# A Nanobody Against Dynein Light Chain Roadblock

The target is dynein light chain roadblock from Schizophora; the sequence shown may be one domain of it.

Target sequence: MNRILEKVIHQNGTIVDRILSEHTIGYVVSDNTANAVAETSFDNTSAQAILKHLHGLLVSTCQSVVRDIDPSNKLCFMRLGTRKFEYLVAPEEYFTITVVQ

Starting nanobody, numbered sequentially from its first residue: QVQLQESGGGLVQAGGSLRLSCAASGTSIVVFSFGWYRQAPGKERELVAGINARGDTDYADSVKSRFTISRDNAKNTVYLQMNSLKPEDTAVYYCAAVSLIKRGEEYWGQGTQVTVSS

This is the structural model for those sequences.
């Protein structure tokens, strides 16, 4: 009983272990309702750039594309490989997280 | 730093209702899971309702269907609606927050007394 309830609470406490790794350079978590950075390991300027361009523009565009291709489908995850870094972007209902590695 | 403030406790007759609030400050609650715990005199503290960052909920069998946990991220507040209250629900109720991001990071409120008279 209490063990099941504690699993509900602590299941989300392991998202860091599943996404963040020893190779992680940093992360940004945004509050989707406030459209604001909720938590980050980066400086404010870098975090705001990720919020604006990845969590805002790119996620919204990709969600529209997925919906237009198949209206019953939903974007769950994006991986952007660049020459310098890899961006792992996971949009959830209430928050969006980007991990840079 | 997150700080939690419970409110809404008090004295109520059996069969009545109360709504507890847990107002958070210091950061957005969007990165936290929450639990409502209670502790009656001489008893161990027990978890009665939980809600994760995605909004999934679960309840102890003793309160299932009578209690409802919810969150309002815009108001930075978590609620416990308690209906059909029984004398055995009498306890100090605590709100606790567990970080989604930082392993082992958790916060507790000071508690609010709920007393249910027969």
């Amino acid at each position: 009983m209490n063990r099941i309830l504690e699993k509900v609470i602590h299941q989300n406490g392991t998202i860091v272990d599943r996404i963040l790794s020893e190779h992680t350079i940093g992360y940004v978590v945004s509050d989707n309702t406030a459209n604001a950075v909720a938590e980050t390991s980066f400086d404010n300027t870098s975090a705001q750039a990720i919020l604006k361009h990845l969590h805002g523009l790119l996620v919204s565009t990709c969600q529209s594309v997925v919906r237009d291709i198949d209206p019953s489908n939903k974007l769950c995850f994006m991986r952007l490989g660049t020459r310098k870094f890899e961006y792992l972007v996971a949009p959830e209902e209430y928050f969006t997280i980007t991990v840079v590695q | 730093q997150v700080q939690l403030q419970e409110s809404g406790g008090g004295l109520v007759q059996a069969g009545g209702s109360l709504r507890l609030s847990c107002a958070a400050s210091g950061t957005s609650i969007v990165v936290f899971s929450f639990g409502w715990y209670r502790q009656a005199p001489g008893k161990e503290r027990e978890l009665v309702a939980g809600i994760n960052a995605r909004g999934d909920t679960d309840y102890a069998d003793s309160v299932k269907s009578r209690f409802t946990i919810s969150r309002d991220n815009a108001k930075n507040t978590v609620y416990l609606q308690m209906n059909s209250l029984k004398p055995e629900d009498t306890a100090v109720y605590y709100c606790a927050a567990v970080s989604l991001i930082k392993r082992g990071e958790e916060y507790w409120g000071q508690g609010t007394q709920v007393t249910v008279s027969s």

The structures and the changes in binding described here are the output of a computational model; none of them was measured.

## Step 1: N52L/L100N

Together, these substitutions in CDR2 and CDR3 were predicted to be severely damaging, so the starting design remained the baseline. In it, the binder's Asn52 sat against the target's Asn12, while its Leu100 covered Asn12 and Phe95. The model could not place either replacement reliably. A likely reason is mismatched polarity: Asn100 offered a polar amide where Leu100 had met the aromatic Phe95, and Leu52 gave up an amide beside Asn12. The step cannot divide the blame between them.

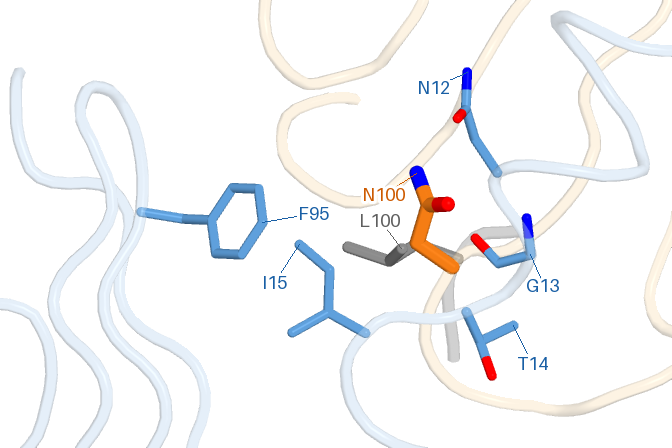
L100N on the binder, with the old side chain gray, the new one orange and target residues, including Asn12 and Phe95, blue. Here and below, any dashes link polar atoms that lie close in one sampled model; the text counts only contacts that most of the models share.

## Step 2: S28N/D56V

The pair, one substitution in CDR1 and one in CDR2, was predicted to be advantageous, and both were carried forward. Ser28 had only grazed the target's Asp31 and Ala38; Asn28 hydrogen-bonded to Asp31 and rested against Ala38. Val56 remained peripheral, lightly touching Val8 and Gln11 where Asp56 had touched Val8 alone. Nearby, the binder's Asn52 gained contact with Val8, including a hydrogen bond to its backbone. The amide at position 28 probably suited the carboxylate of Asp31 better than a short hydroxyl did, though the share owed to D56V is unknown.

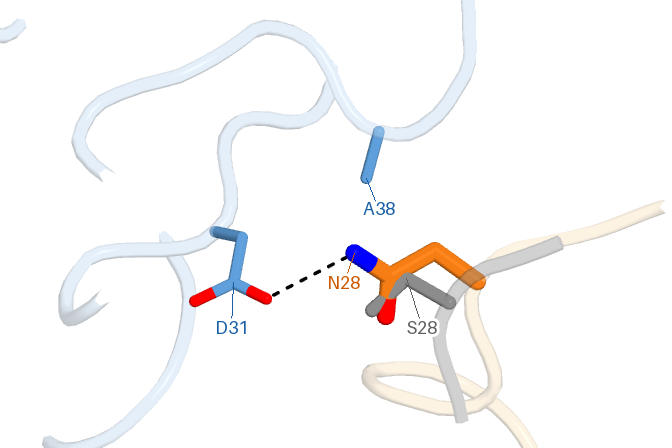
S28N on the binder, beside target residues Asp31 and Ala38.

## Step 3: V31I/G104D

This combination of a CDR1 and a CDR3 substitution was predicted to be advantageous and became the new baseline. Val31 had leaned on the target's Phe95; the larger Ile31 reached Val29, Glu39 and Phe95. Position 104 had no steady contact with the target either before or after. Elsewhere, the binder's Ser33 gained a hydrogen bond to Asn12, Asn52 gained one to the backbone of Gln11, and Ala53 settled against Phe95. The extra hydrophobic surface of isoleucine plausibly helped, but G104D was not tested alone.

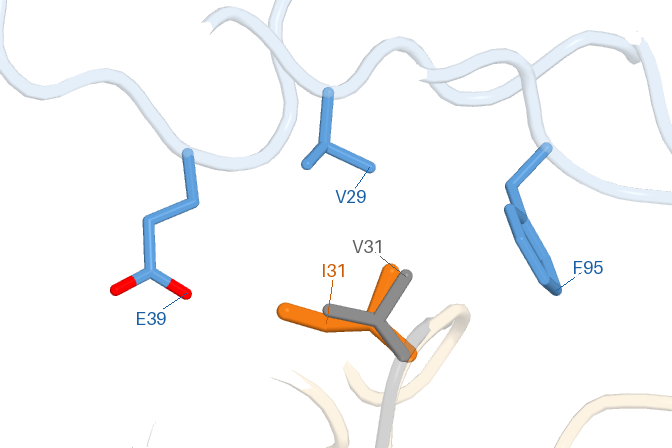
V31I on the binder, with target residues Val29, Glu39 and Phe95.

## Step 4: V98I/L100V

Changing these two CDR3 residues was predicted to be damaging, and neither substitution was kept. Val98 had contacted the target's Met1 and Ile9; Ile98 contacted Met1 and Leu5 instead. Leu100 had been well packed among Asn12, Val16 and Phe95, whereas Val100 made only light contact with Val16 and Leu20. The binder's Ser33 also lost its hydrogen bond to Asn12 and its contact with Ile9, and Val30 lost Asp31. One inference is that valine was too short to fill the space leucine had occupied, although V98I may have contributed.

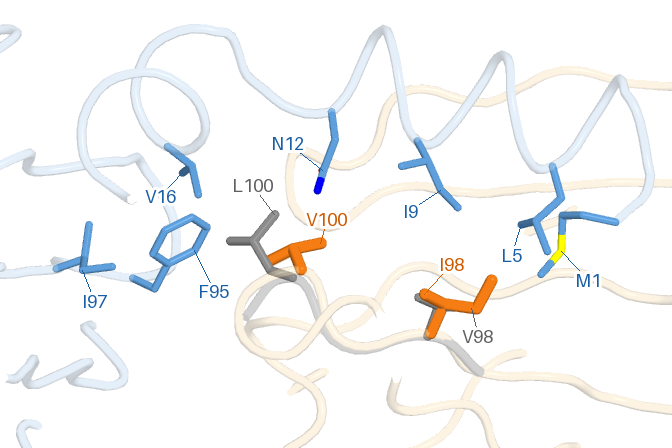
V98I/L100V on the binder, with target residues including Ile9, Val16 and Phe95.

## Step 5: R54Y/E106V

Predicted to be tolerated, with no clear change in either direction, this CDR2 and CDR3 pair was not carried forward. Arg54 had formed a salt bridge with the target's Glu92 and a hydrogen bond to the backbone of Asn12. Tyr54 exchanged these for packing against Gln11, Thr14, Glu92 and Phe95. Glu106 had brushed Met1, a contact Val106 lost. Three binder contacts elsewhere also disappeared, including the Ser33 hydrogen bond to Asn12. The broad aromatic surface of tyrosine may have offset the lost charge pairing.

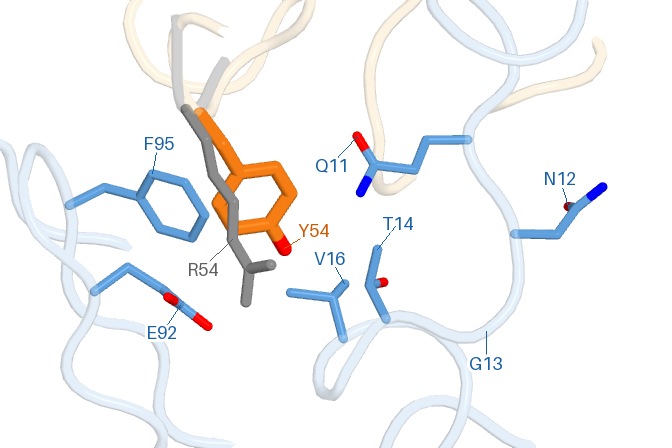
R54Y on the binder, with target residues including Asn12, Glu92 and Phe95.

## Step 6: I31E/Y59W

These CDR1 and CDR2 substitutions were predicted to be severely damaging, and the baseline stood. Ile31 had been in contact with the target's Val29, Glu39 and Phe95, while Tyr59 had just reached Ile4. With both residues replaced, the model gave no trustworthy placement for the interface. Glu31 would bring a negative charge to a site that already holds the target's Glu39 and two hydrophobic residues, so repulsion is a reasonable inference. Y59W could also have contributed.

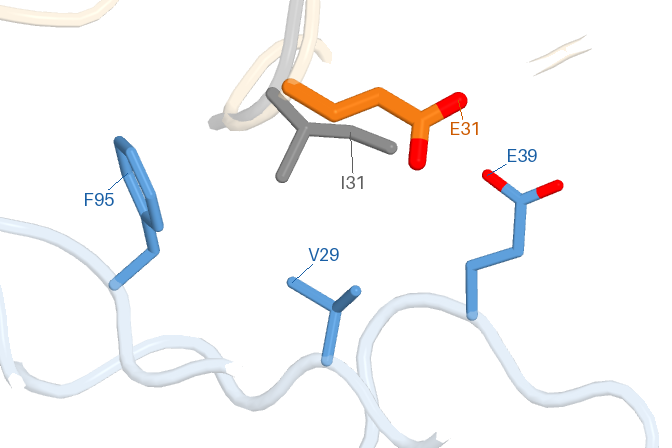
I31E on the binder, laid onto the earlier design's pose, with target residues Val29, Glu39 and Phe95.

## Step 7: G35M/N52V/V98A

As a set, these three substitutions were predicted to be severely damaging, and all were dropped. In CDR1, Met35 packed against the target's Leu5, which Gly35 had only skimmed. In CDR2, Val52 kept contact with Val8 and Asn12 but lost Asn52's hydrogen bonds to Asn12 and to the backbones of Val8 and Gln11. In CDR3, Ala98 lost Val98's contacts with Met1 and Ile9. Alanine was probably too small to cover that hydrophobic patch, but the three effects cannot be separated.

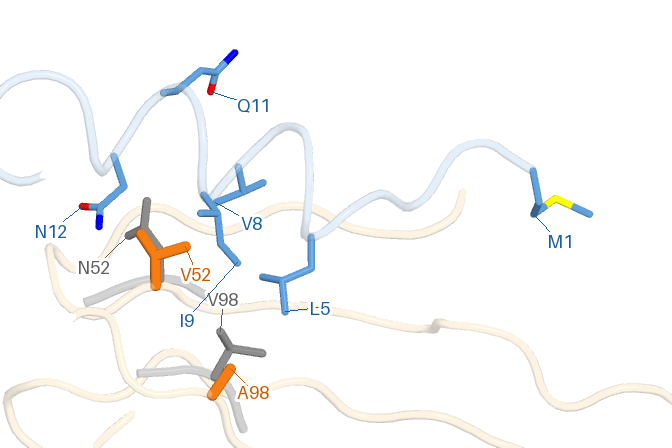
N52V/V98A on the binder, with target residues including Met1, Val8, Ile9 and Asn12.

## Step 8: Y59I/L100K

This CDR2 and CDR3 pair was predicted to be severely damaging and was not adopted. Leu100 had been packed against the target's Asn12, Val16 and Phe95, and Tyr59 had lain at the edge of Ile4. The model could settle on no dependable arrangement for the variant. A charged lysine is a poor match for Val16 and Phe95, which is the likeliest chemical reason, with the caveat that Y59I changed at the same time.

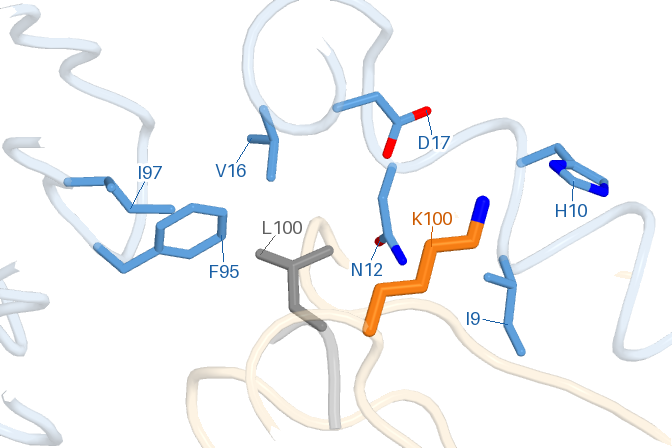
L100K on the binder, laid onto the earlier design's pose, with target residues including Asn12, Val16 and Phe95.

## Step 9: I51L/I101F

Here the prediction was severely damaging, and the baseline was unchanged. Leu51, in CDR2, touched the target's Val8 as lightly as Ile51 had. In CDR3, Phe101 kept Ile101's contacts with Leu20, Tyr27 and Val29 and added Val16 and Ile97. Its immediate contacts therefore do not explain the result. Elsewhere, the binder's Asn52 lost its hydrogen bonds to the backbones of Val8 and Gln11, and Leu47 lost Asn2. Perhaps the bulkier ring fitted only at the expense of its surroundings.

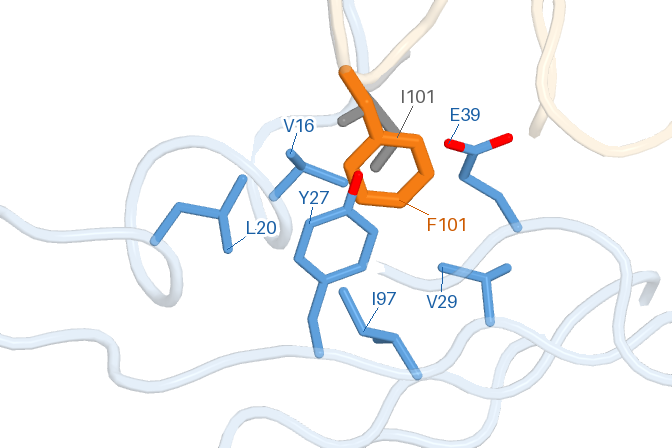
I101F on the binder, with target residues including Leu20, Tyr27 and Val29.

## Step 10: F34W/R54G/Y59T

The three substitutions, one in CDR1 and two in CDR2, were predicted to be severely damaging together, and none was retained. Trp34 met the target's Leu5 as slightly as Phe34 had, and Thr59 lost Tyr59's faint contact with Ile4. The larger change was at position 54, where Arg54 had been paired with Glu92. Gly54 kept only a hydrogen bond from its own backbone to Asn12. With no side chain, glycine could supply neither charge nor packing, a plausible but not isolated cause.

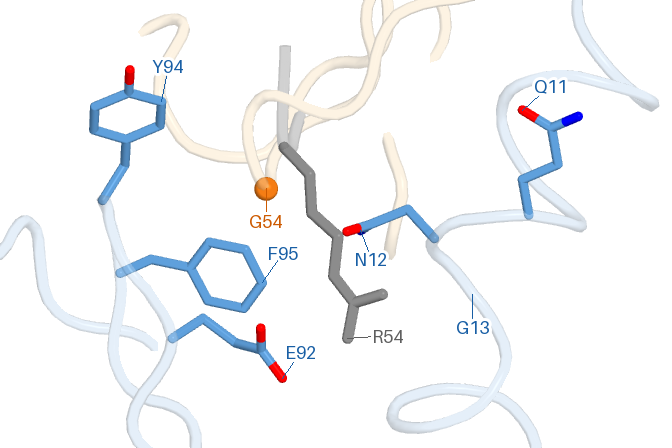
R54G on the binder, with target residues including Asn12, Glu92 and Phe95.

## Step 11: N52S/S99G

This CDR2 and CDR3 pair was predicted to be advantageous, and both substitutions joined the baseline. The contacts do not readily explain why. Ser52 still rested on the target's Val8 but gave up every hydrogen bond Asn52 had made, and Gly99 lost Ser99's marginal contact with Glu39. In partial exchange, the binder's Ile31 reached Ala38 and Arg54 reached Phe95, while Ser33 lost Ile9. The smaller serine may have let neighboring residues settle more closely, but that is only an inference.

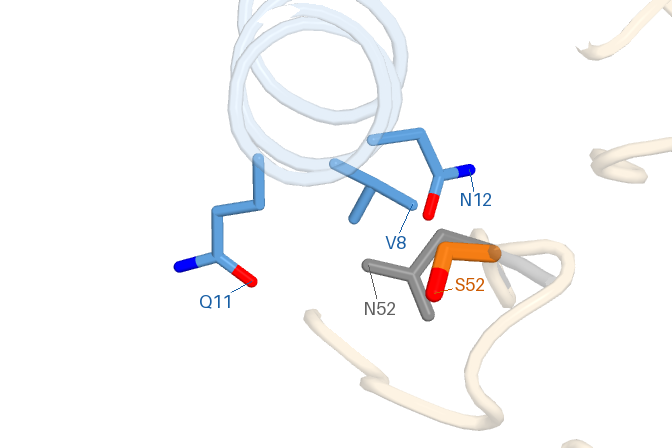
N52S on the binder, with target residues Val8, Gln11 and Asn12.

## Step 12: S52Q/A53Y

Enlarging these adjacent CDR2 residues was predicted to be severely damaging, so Ser52 and Ala53 stayed. Gln52 made only passing contact with the target's Val8 and Gln11, where Ser52 had rested firmly on Val8. Tyr53 did pack against Asn12 and Phe95, more closely than Ala53 had. Yet the binder's Arg54 lost Phe95, Ile31 lost Ala38 and Val30 lost Tyr94. Added bulk probably displaced these neighbors, though the step does not show which substitution mattered more.

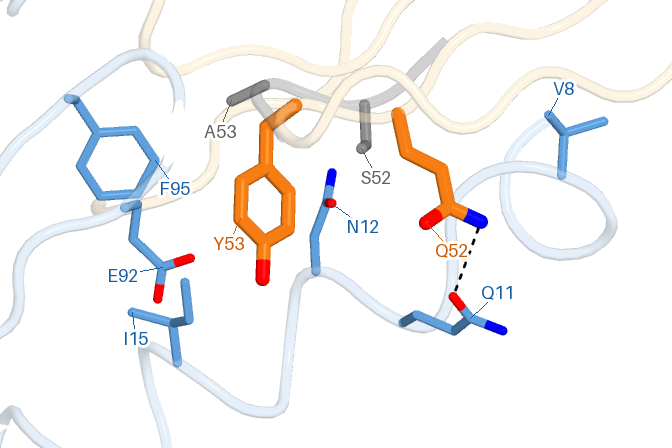
S52Q/A53Y on the binder, with target residues including Val8, Asn12 and Phe95.

## Step 13: V30M/S33M/E106M

Introducing three methionines, two in CDR1 and one in CDR3, was predicted to be severely damaging, and the baseline held. Val30 had been packed against the target's Asp31, Tyr94 and Phe95, Ser33 had hydrogen-bonded to Asn12, and Glu106 had rested on Met1. None of the replacements could be positioned with confidence. Methionine cannot reproduce serine's hydroxyl hydrogen bond, which may account for part of the loss.

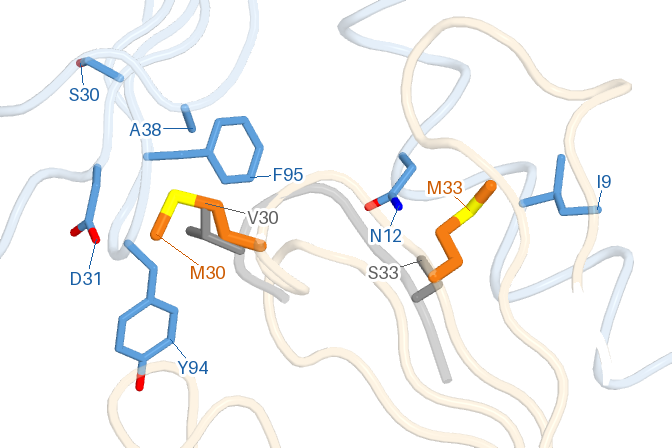
V30M/S33M on the binder, with target residues including Asn12, Asp31, Tyr94 and Phe95.

## Step 14: G55L/R103Y

This CDR2 and CDR3 pair was predicted to be severely damaging and was set aside. Leu55 packed against the target's Tyr94, which Gly55 had only skimmed, so contact there increased. Arg103 had lain against Ile9, and Tyr103 kept no steady contact with the target. The loss at position 103 is the more visible candidate, but the extra bulk at position 55 cannot be excluded.

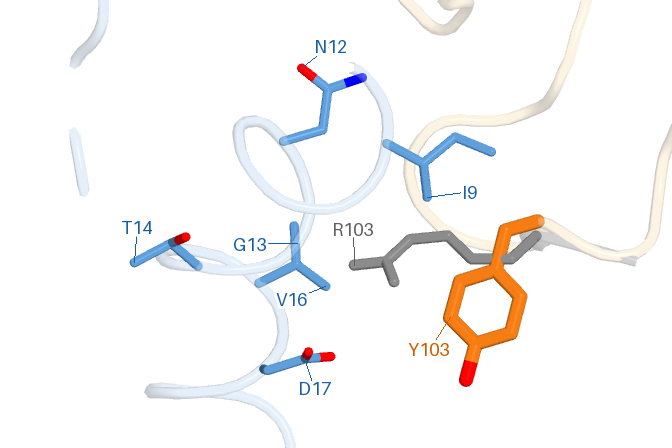
R103Y on the binder, with target residues including Ile9, Asn12 and Asp17.

## Step 15: G35D/L100I/R103Q

Combined, the one CDR1 and two CDR3 substitutions were predicted to be severely damaging, and the baseline kept all three original residues. Gly35 had lightly touched the target's Leu5, Leu100 had packed against Asn12, Val16 and Phe95, and Arg103 had covered Ile9. The variant had no reliable predicted placement. Asp35 would set a charge near the hydrophobic Leu5, one possible reason among three simultaneous changes.

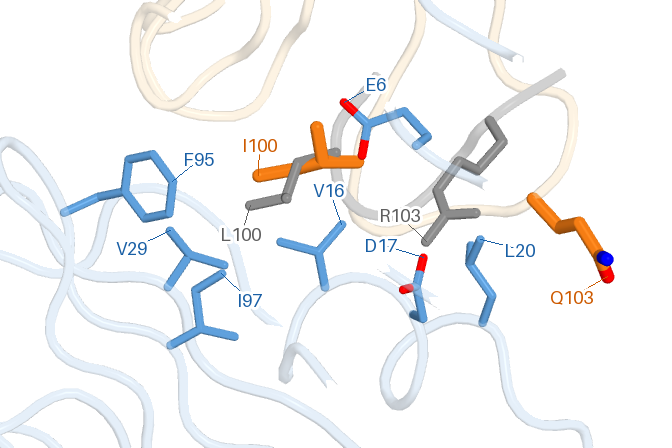
L100I/R103Q on the binder, with target residues including Val16, Asp17 and Phe95.

## Step 16: R54Q/I101Y

These CDR2 and CDR3 substitutions were predicted to be severely damaging and went no further. Gln54 replaced Arg54's salt bridge to the target's Glu92 with a hydrogen bond to Asn12, while still touching Glu92 and Phe95. Tyr101 hydrogen-bonded to Glu39 and kept Leu20 and Tyr27, but lost Val29. The binder's Ile31 also lost Ala38. The new hydrogen bonds evidently did not compensate in the model, perhaps because tyrosine brought a polar group to a largely hydrophobic site.

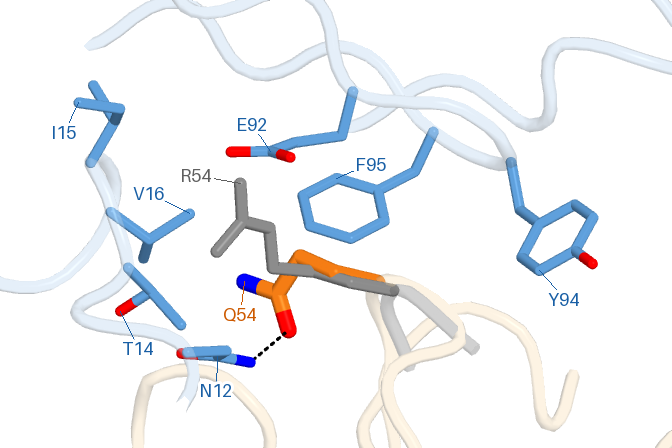
R54Q on the binder, with target residues including Asn12, Glu92 and Phe95.

## Step 17: G35V/L100F

Though it left the local contacts almost intact, this CDR1 and CDR3 pair was predicted to be severely damaging and was not kept. Val35 skimmed the target's Leu5 just as Gly35 had, and Phe100 packed against the same Asn12, Val16 and Phe95 as Leu100. The binder's Asp58 switched its salt bridge from Lys7 to Arg3, and Arg103 lost Ile9. These shifts do not clearly explain so large an effect; strain from added bulk is possible.

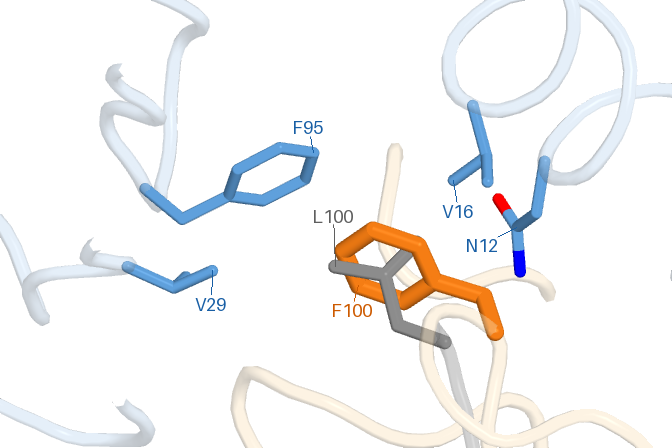
L100F on the binder, with target residues Asn12, Val16, Val29 and Phe95.

## Step 18: G55A/L100M

Neither a gain nor a loss of note was predicted: the CDR2 and CDR3 pair was tolerated, and the baseline was left as it was. Ala55 made fuller contact with the target's Tyr94 than Gly55 had. Met100 kept Leu100's contacts with Val16 and Phe95, gained Val29 and lost Asn12. Methionine is flexible and hydrophobic, which probably allowed it to stand in for leucine.

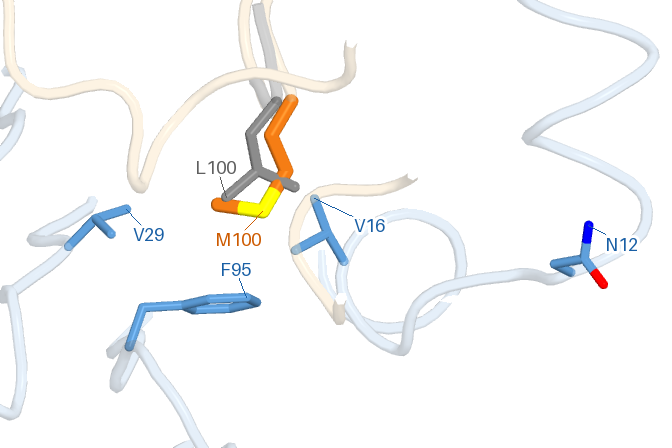
L100M on the binder, with target residues Asn12, Val16, Val29 and Phe95.

## Step 19: F34I/R54N/D58Y

One CDR1 and two CDR2 substitutions were predicted to be advantageous together, and all three were carried forward. Ile34 still only touched the target's Leu5. Asn54 gave up Arg54's salt bridge with Glu92 and kept just Phe95. Tyr58 replaced Asp58's salt bridge to Lys7 with packing against Lys7 and Val8. The binder's Arg71 also gained Tyr94, and Ile101 gained Glu39. Tyrosine's larger, partly hydrophobic surface plausibly suited Val8, but no single substitution can claim the improvement.

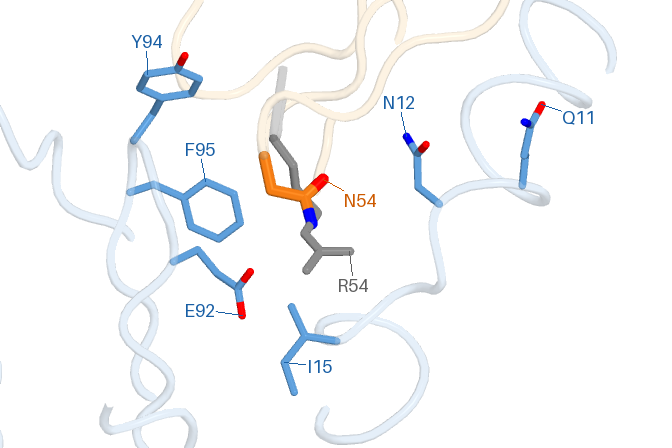
R54N on the binder, with target residues including Asn12, Glu92 and Phe95.

## The Final Design

The design from step 19 was the overall best, and the model predicted a large advantage over the start. It carries S28N, V31I, F34I, N52S, R54N, D56V, D58Y, S99G and G104D.

Final nanobody sequence: QVQLQESGGGLVQAGGSLRLSCAASGTNIVIFSIGWYRQAPGKERELVAGISANGVTYYADSVKSRFTISRDNAKNTVYLQMNSLKPEDTAVYYCAAVGLIKRDEEYWGQGTQVTVSS

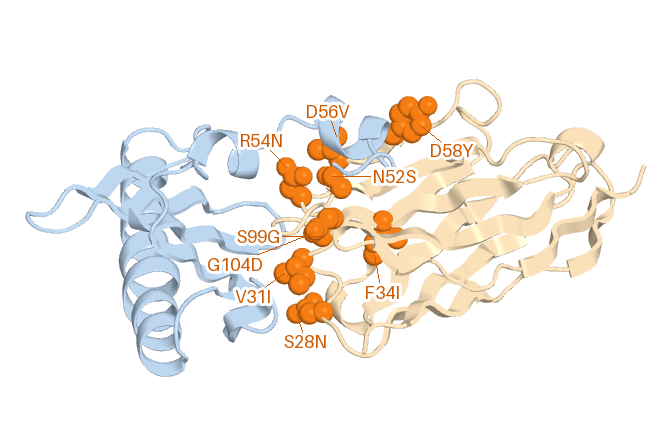
The whole final complex, with the target pale blue, the binder pale orange and the side chains that differ from the start shown as orange spheres.

## What This Target Wants from a Binder

The predictions favor a hydrophobic CDR3 core. Position 100 wants leucine, with methionine tolerated; polar, charged, shorter, branched or aromatic replacements all appeared in damaging steps. Isoleucine at 101 meets the target's Val16, Leu20, Tyr27, Val29 and Glu39, and both aromatic replacements coincided with severe losses. Valine at 98 is favored over alanine or isoleucine. Nearby, Lys102 pairs with Glu39, and Arg103 pairs with Asp17 and covers Ile9, so positive charge is worth keeping there.

In CDR1, the predictions favor asparagine at 28, facing Asp31, and isoleucine at 31; glutamate at 31 risks repulsion from Glu39. In CDR2, they favor small residues at 52 and 53 and tyrosine at 58, against Lys7 and Val8. Position 54 is less settled: asparagine appeared in a favorable step and tyrosine was tolerated, while glycine and glutamine appeared only in damaging combinations.

Bulk is best avoided at Gly35, where every replacement tried accompanied a severe loss, and at Gly55, where alanine was tolerated but leucine was not. Tyr59 is also best left alone. Most of these lessons come from combined substitutions, so they are guides to what the model prefers, not proof of what each residue does.